# Mutating a minibinder against XisI

On the bacterial protein XisI, the surface covered by this 81-residue minibinder is a patchwork of loops, strands and helices. It mixes charged side chains and exposed backbone with prolines, leucines and aromatic rings.

The target sequence: MDRIAKYREIVQKVVREYATHKPYHGQIDIGTIIDSERDRYLVLQVGWDEVRRVHGCTVHIDIISDKVWIQYDGSSYPVAEALMEAGIPREDIVLGFHPENLRQYTGFAVS

The starting binder: EERVSDNIRIELHYYNGIYRLVLIDDSGYFRSRLYFLRKKLNDDELEEMLRVWLYDFFSPEEFDEVVEKVLKYILRKIAKQ

A model of the two together, with the target as the first chain:
Amino acid sequence: MDRIAKYREIVQKVVREYATHKPYHGQIDIGTIIDSERDRYLVLQVGWDEVRRVHGCTVHIDIISDKVWIQYDGSSYPVAEALMEAGIPREDIVLGFHPENLRQYTGFAVS
Amino acid sequence: EERVSDNIRIELHYYNGIYRLVLIDDSGYFRSRLYFLRKKLNDDELEEMLRVWLYDFFSPEEFDEVVEKVLKYILRKIAKQ
């Protein structure tokens, strides 16, 4: 099996699993955006907590140049750990939410 | 955990050789994470990472105080290991 095809399967499974997690309060719909043609995978929340608008991306993962990029992680359980537990090695995960000059210190891939 | 401003607290976690800092607001809707390997950086490099990471979350008036609080918290927690 192609390594990238395996990473796509893992990322889709993780994103779908994260979309099942219930928010703290409110009437909030959680859904996924799965674009395997562009390798862009998101969890989106949309709704209301009483009069407060709740709208935004809670997880954003891209696959770029054979690596899994975490572009955003606002979740309760860290996406990086979920990806490693699912079998993606740390050297193939990039913390995209950090500037490149800091990624050398994280233990994850620089790029 | 430790409170670093009126509505924001910080936690330090350790997983599989990597430290993870988490900023969390009181609502639970905001989280930001910083990862680092202790062996790969000295205290000055750690402070530089914190300044880059925290810059967008705090006002200029409180920024230096928050950085100092976070750095002290991390070093205290690591020293207890």

Nothing here is measured in a lab: the structures are predicted, and each effect is judged by computation. Every round mutates the running best, initially the starting binder, and only mutations that strengthen the modelled interaction carry forward. Mutated residues always belong to the binder, and the residues they touch to the target.

Round 1. Tyr35His/Leu41Val changes a strand tyrosine lying against the target's Leu95, Phe97 and Phe108, and a loop leucine touching Tyr105. The modelled interaction gets weaker. The binder can no longer be placed reliably, leaving no contacts to inspect, though histidine may be too small and polar for that hydrophobic patch.

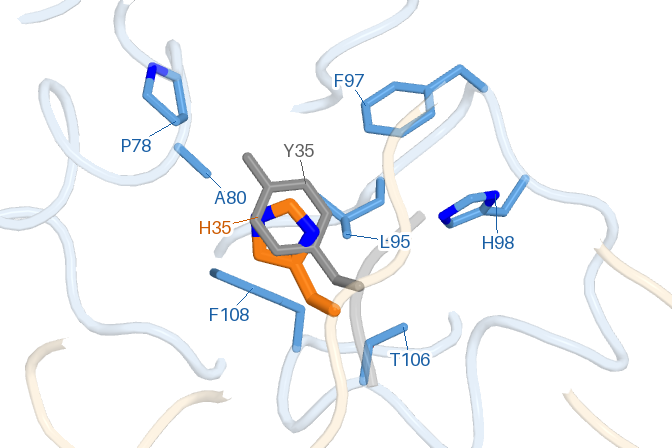
Tyr35His near target Leu95, Phe97 and Phe108, with the old side chain gray, the new one orange and target residues blue. The close-ups each come from a single predicted structure, whose polar contacts are dashed; the text follows the consensus of the predictions, so the two can differ.

Round 2. Tyr15Lys/Arg31Phe/Glu45Leu alters residues that meet, respectively, the target's Glu81, Met84 and Glu85; Gly74 and Ser76; and Tyr105. Predicted strength stays about level. Lys15 forms a salt bridge with Glu81 as binder Arg20 loses its own, so the two may cancel. Phe31 only grazes the target, and Leu45 still meets Tyr105.

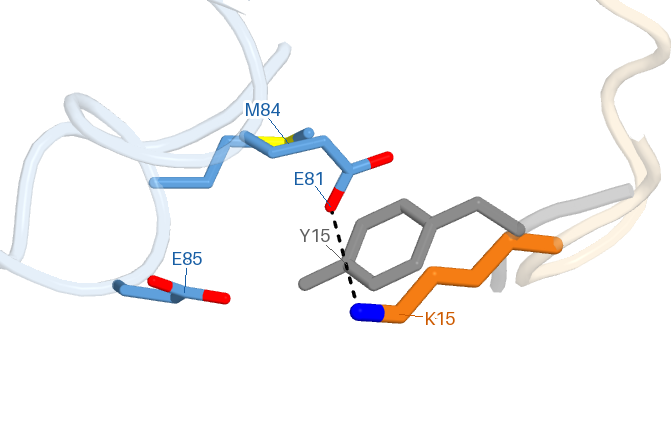
Tyr15Lys beside target Glu81, Met84 and Glu85.

Round 3. The mutations are Tyr15Phe/Arg33Tyr/Leu37Asp. Tyr15 hydrogen-bonds to target Glu85, strand residue Arg33 pairs with Asp73 and bonds to nearby backbone, and loop residue Leu37 rests on Thr106 and Gly107. The modelled interaction strengthens, making this the running best. Phe15 stays against Glu81 and Met84, Tyr33 lies on Asp73 and Pro78 while bonding to the Ser75 backbone, and Asp37 preserves a backbone bond to Tyr105. Ring packing may compensate for the lost salt bridge, but no single mutation can take the credit.

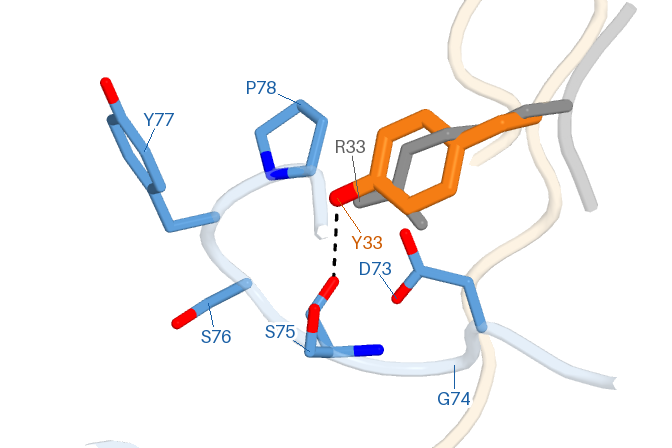
Arg33Tyr with target Asp73, Ser75 and Pro78.

Round 4. Tyr29Ile/Tyr33His replaces a loop tyrosine touching the target's Asp49, Arg52 and Val54, along with the newly placed strand tyrosine. The result is a weaker modelled interaction. Ile29 finds no lasting partner, and His33 retains only Asp73, probably because it is too short to reach the Ser75 backbone.

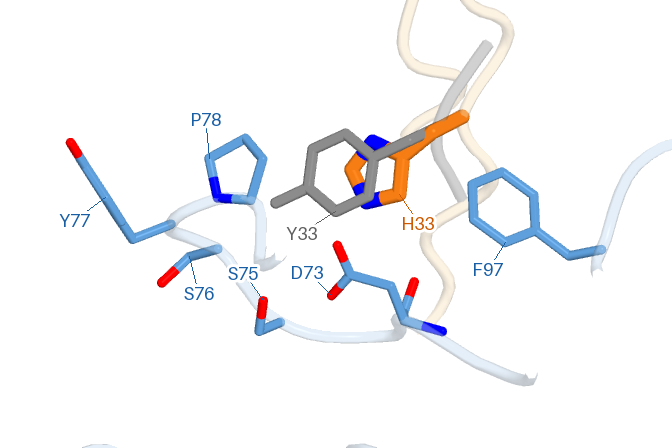
Tyr33His among target Asp73, Ser75 and Pro78.

Round 5. Asn16Tyr/Ile18Glu/Phe36Thr involves an asparagine with a backbone hydrogen bond to target Arg90, an isoleucine against Arg90, Gly107 and Phe108, and a phenylalanine skimming Tyr105 and Thr106. The modelled interaction weakens sharply, and no dependable arrangement emerges. Placing a charge in Ile18's partly hydrophobic surroundings is one plausible cause.

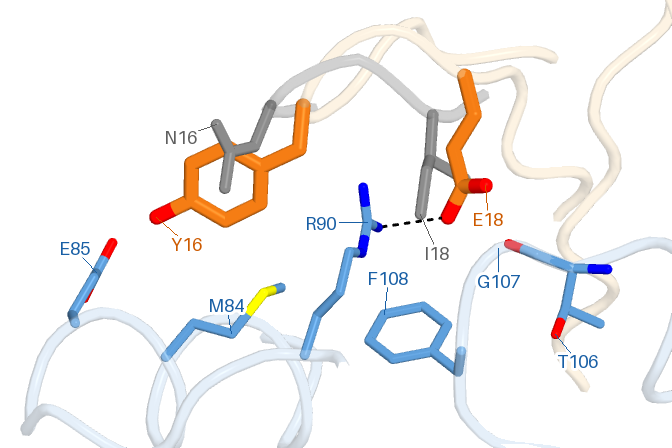
Ile18Glu and Asn16Tyr near target Met84, Arg90 and Phe108.

Round 6. Next comes Arg20Asp/Phe36Trp/Glu45Gln. Strand residue Arg20 touches target Pro78 and pairs with Glu81, Phe36 sits at the rim, and helix residue Glu45 hydrogen-bonds to Tyr105. In the model, the interaction gets weaker. Asp20 puts a negative charge beside Glu81, likely turning attraction into repulsion, while Trp36 and Gln45 make only glancing contact.

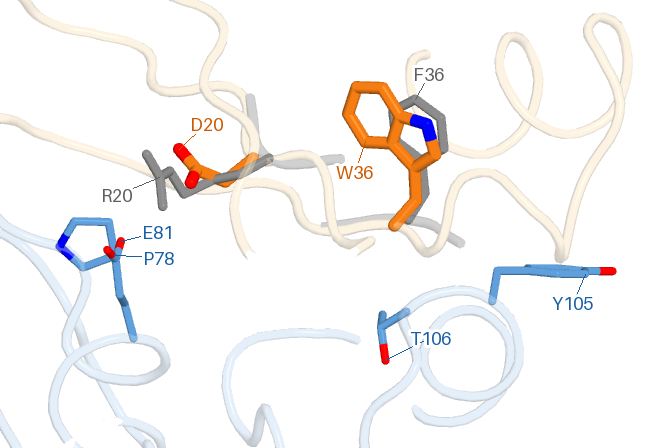
Arg20Asp and Phe36Trp with target Pro78, Glu81, Tyr105 and Thr106.

Round 7. Phe15Tyr/Tyr35Phe/Asp37Trp changes the ring on target Glu81 and Met84, the ring on Leu95 and Phe108, and the residue bonded to the Tyr105 backbone. Together they weaken the modelled interaction. The binder's placement becomes uncertain, so contacts offer no explanation; losing the hydroxyl at 35 or crowding the loop at 37 could each contribute.

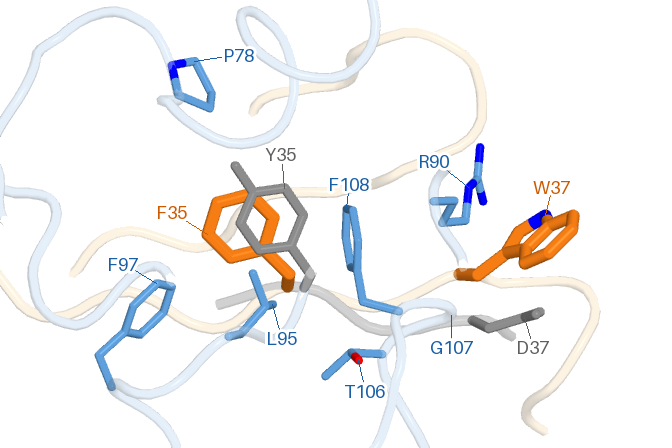
Tyr35Phe and Asp37Trp near target Leu95, Thr106, Gly107 and Phe108.

Round 8. Asn16Arg/Arg20Tyr/Tyr33Lys swaps the partners of the target's Arg90, Glu81 and Ser75, respectively. The modelled interaction hardly changes, and the running best stands. Arg16 keeps the backbone bond to Arg90, Tyr20 hydrogen-bonds to Glu81, and Lys33 reaches the Ser75 backbone while pairing with Asp73. Each replacement seems able to do its predecessor's job.

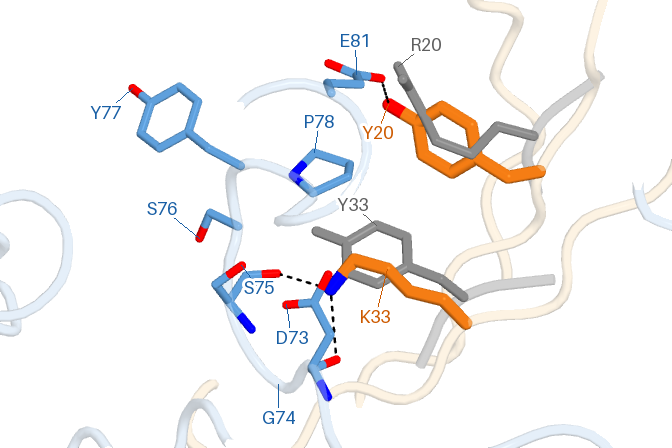
Tyr33Lys and Arg20Tyr with target Asp73, Ser75, Pro78 and Glu81.

Round 9. Arg20His/Phe30Tyr/Glu45Ile replaces the arginine paired with target Glu81, a strand phenylalanine without a regular partner, and the glutamate bonded to Tyr105. A stronger modelled interaction follows, and all three carry forward. His20 hydrogen-bonds to Glu81, Tyr30 brushes Tyr72, and Ile45 rests on Tyr105, whose ring may suit a nonpolar neighbor. Binder Tyr35 also gains contact with Ala80 and a backbone bond to His98.

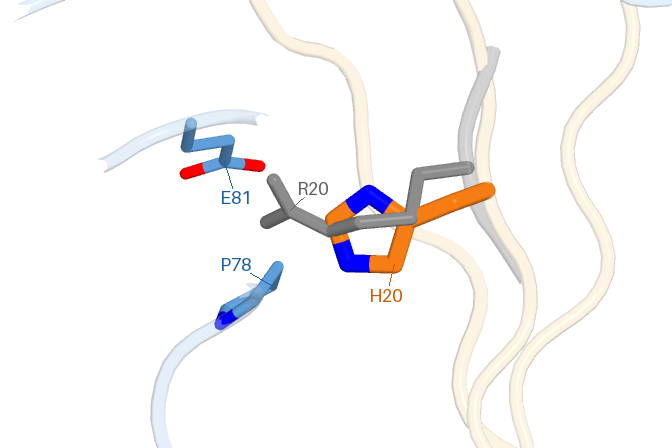
Arg20His beside target Pro78 and Glu81.

Round 10. His20Trp/Leu34Arg/Met49Ile changes the histidine bonded to target Glu81, a strand leucine on His98, and a helix methionine spanning Leu102 and Tyr105. The modelled interaction becomes much weaker. Trp20 touches Pro78 without bonding to Glu81, and Ile49 reaches only Leu102. These losses may outweigh Arg34's new bond to the Phe97 backbone.

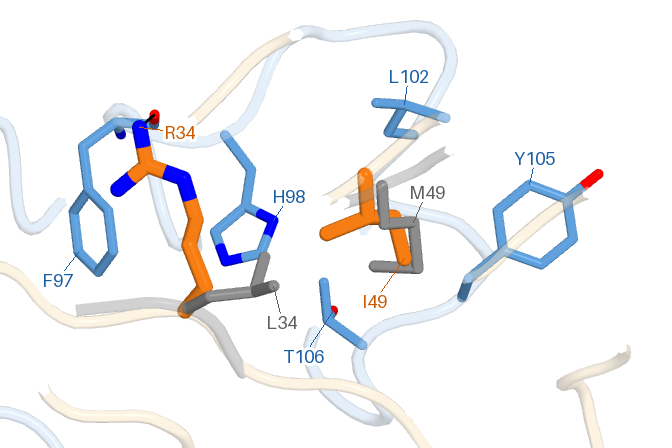
Met49Ile and Leu34Arg with target Phe97, His98, Leu102 and Tyr105.

Round 11. Tyr35Trp/Leu41Ala alters the tyrosine now against the target's Ala80, Leu95, Phe97 and Phe108, and the leucine on Tyr105. This pair strengthens the modelled interaction and joins the running best. Trp35 keeps the tyrosine's contacts and adds Pro78 and Glu81, suggesting that its larger ring fills the patch more completely. Ala41 scarcely reaches Tyr105, but binder Lys40 now leans on it.

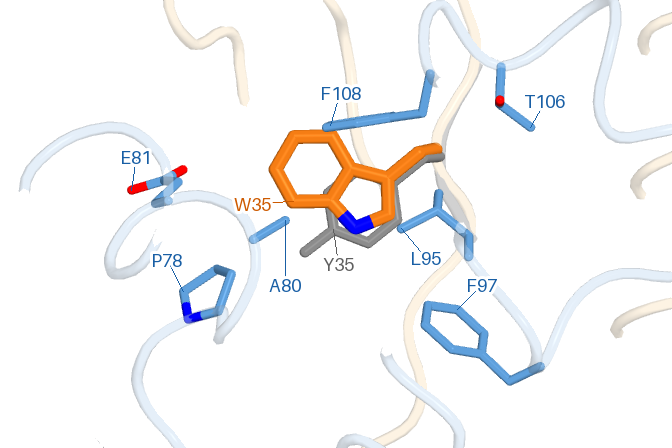
Tyr35Trp among target Pro78, Ala80, Glu81, Leu95, Phe97 and Phe108.

Round 12. The set is Phe15Leu/Ser32Thr/Tyr33Phe. Phe15 covers target Glu81, Met84 and Glu85, Ser32 grazes Asp73, and Tyr33 bonds to the Ser75 backbone. Predicted strength falls steeply. Leu15 reaches only Glu81, Thr32 remains peripheral, and Phe33 keeps Asp73 and Pro78 but has no hydroxyl for the hydrogen bond. Both the missing bond and the reduced coverage may matter.

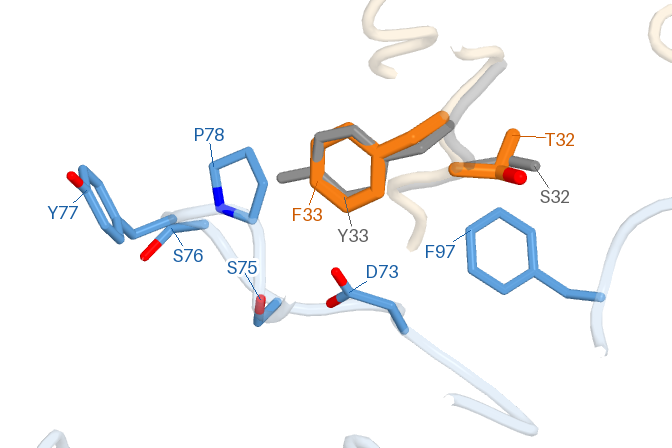
Tyr33Phe and Ser32Thr near target Asp73, Ser75 and Pro78.

Round 13. Arg31His/Ile45Phe/Met49Tyr puts rings in place of an arginine on target Gly74 and Ser76 and two helix residues on Tyr105. The modelled interaction is far weaker, with no trustworthy placement of the binder. The contacts are therefore unknown, but rigid rings may fit poorly where the helix meets Leu102 and Tyr105.

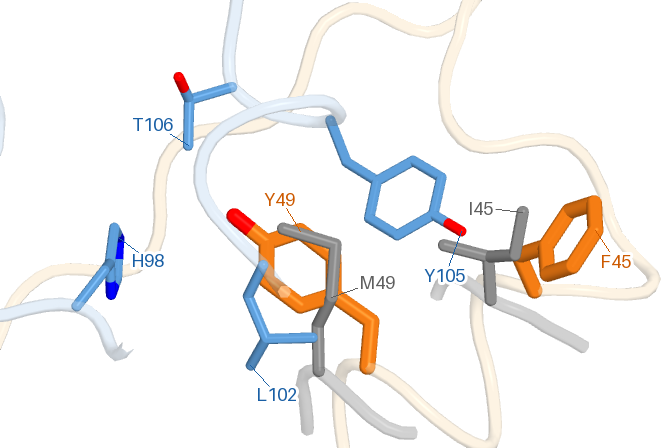
Met49Tyr and Ile45Phe beside target His98, Leu102 and Tyr105.

Round 14. Asn16Arg/Ser32Gly changes two residues that at this stage only brush the target's Arg90 and Asp73. The modelled interaction holds about steady, so neither mutation is kept. Arg16 makes a backbone bond to Arg90, and Gly32 stays marginal. Binder Tyr30 gains Ser75 and Ser76 while binder Tyr29 loses Asp49 and Val54, possibly an even trade.

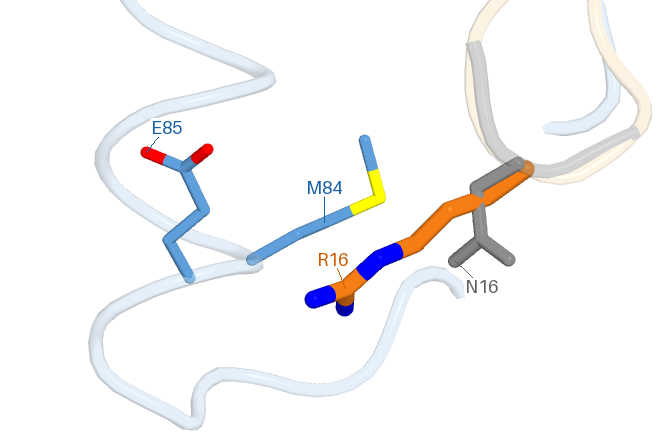
Asn16Arg near target Met84 and Glu85.

Round 15. Asn16Arg/Phe63Leu/Lys80Gln combines the same loop mutation beside target Arg90 with two in the binder's second helix, at positions lacking stable target contact. The modelled interaction gets stronger, giving a new running best. Arg16 makes its backbone bond to Arg90 and also bonds to the Met84 backbone, while Leu63 and Gln80 stay off the interface. The extra bond may help, but Arg16 appears without it or any gain in rounds 8 and 14, so the helix mutations could contribute indirectly.

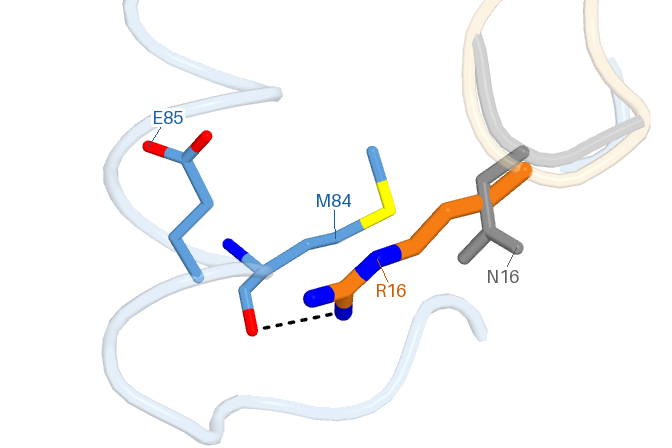
Asn16Arg alongside target Met84 and Glu85.

Round 16. Gly17Glu/His20Arg/Leu34Phe replaces a loop glycine skimming target Arg90, the histidine now resting on Pro78, and the leucine on His98. The modelled interaction comes out weaker. Arg20 regains its salt bridge with Glu81, and Glu17 and Phe34 keep the old contacts, but binder Trp35 loses Pro78 and binder Ile18 loses Gly107. Replacing a flexible glycine or adding bulk may shift the strands.

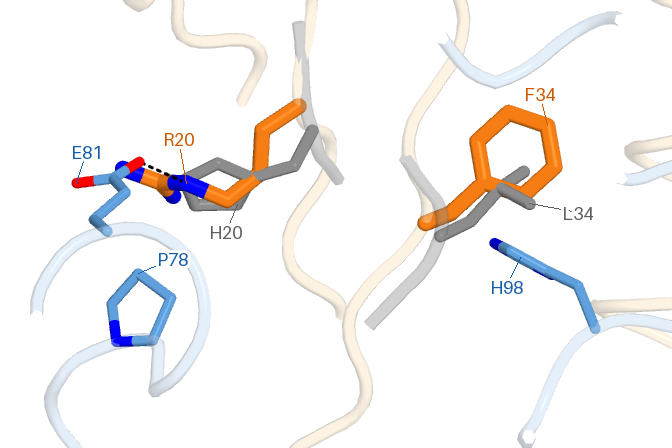
His20Arg and Leu34Phe with target Pro78, Glu81 and His98.

The best design overall comes from round 15 and combines the mutations of rounds 3, 9, 11 and 15. Its modelled interaction is far stronger than the starting binder's, and its interface is confidently predicted.

Its sequence: EERVSDNIRIELHYFRGIYHLVLIDDSGYYRSYLWFDRKKANDDILEEMLRVWLYDFFSPEELDEVVEKVLKYILRKIAQQ

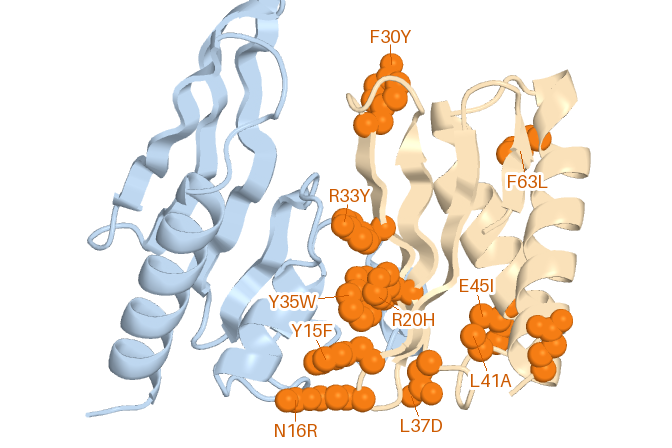
The final complex, with the target pale blue, the binder pale orange and side chains that differ from the start as orange spheres.

What does XisI want from a binder? Since mutations arrive in groups, each preference is an inference. The predictions favor a large aromatic at binder position 35, where tryptophan covers the target's patch around Leu95, Phe97 and Phe108. At 33 they favor a long hydrogen-bond donor that reaches the Ser75 backbone, such as tyrosine or lysine. Phenylalanine at 15 suits the target helix carrying Glu81 and Met84, with histidine at 20 beside Pro78 and arginine at 16 bonding to the Met84 backbone.

Around these, the favored design keeps binder Ile18 against target Arg90, binder Tyr29 against Asp49 and Arg52, binder Leu34 on His98, and a backbone bond from position 37 to Tyr105. The binder's first helix supplies nonpolar, nonaromatic side chains, Ile45, Met49 and Val52, to cover the target's Tyr105, Leu102 and Pro99.

The predictions disfavor designs with acidic residues at 18 or 20, smaller rings at 35, side chains at 33 that miss the Ser75 backbone, or branched or aromatic replacements for Met49. An added salt bridge is no guarantee of stronger predicted binding, particularly when packing is lost elsewhere.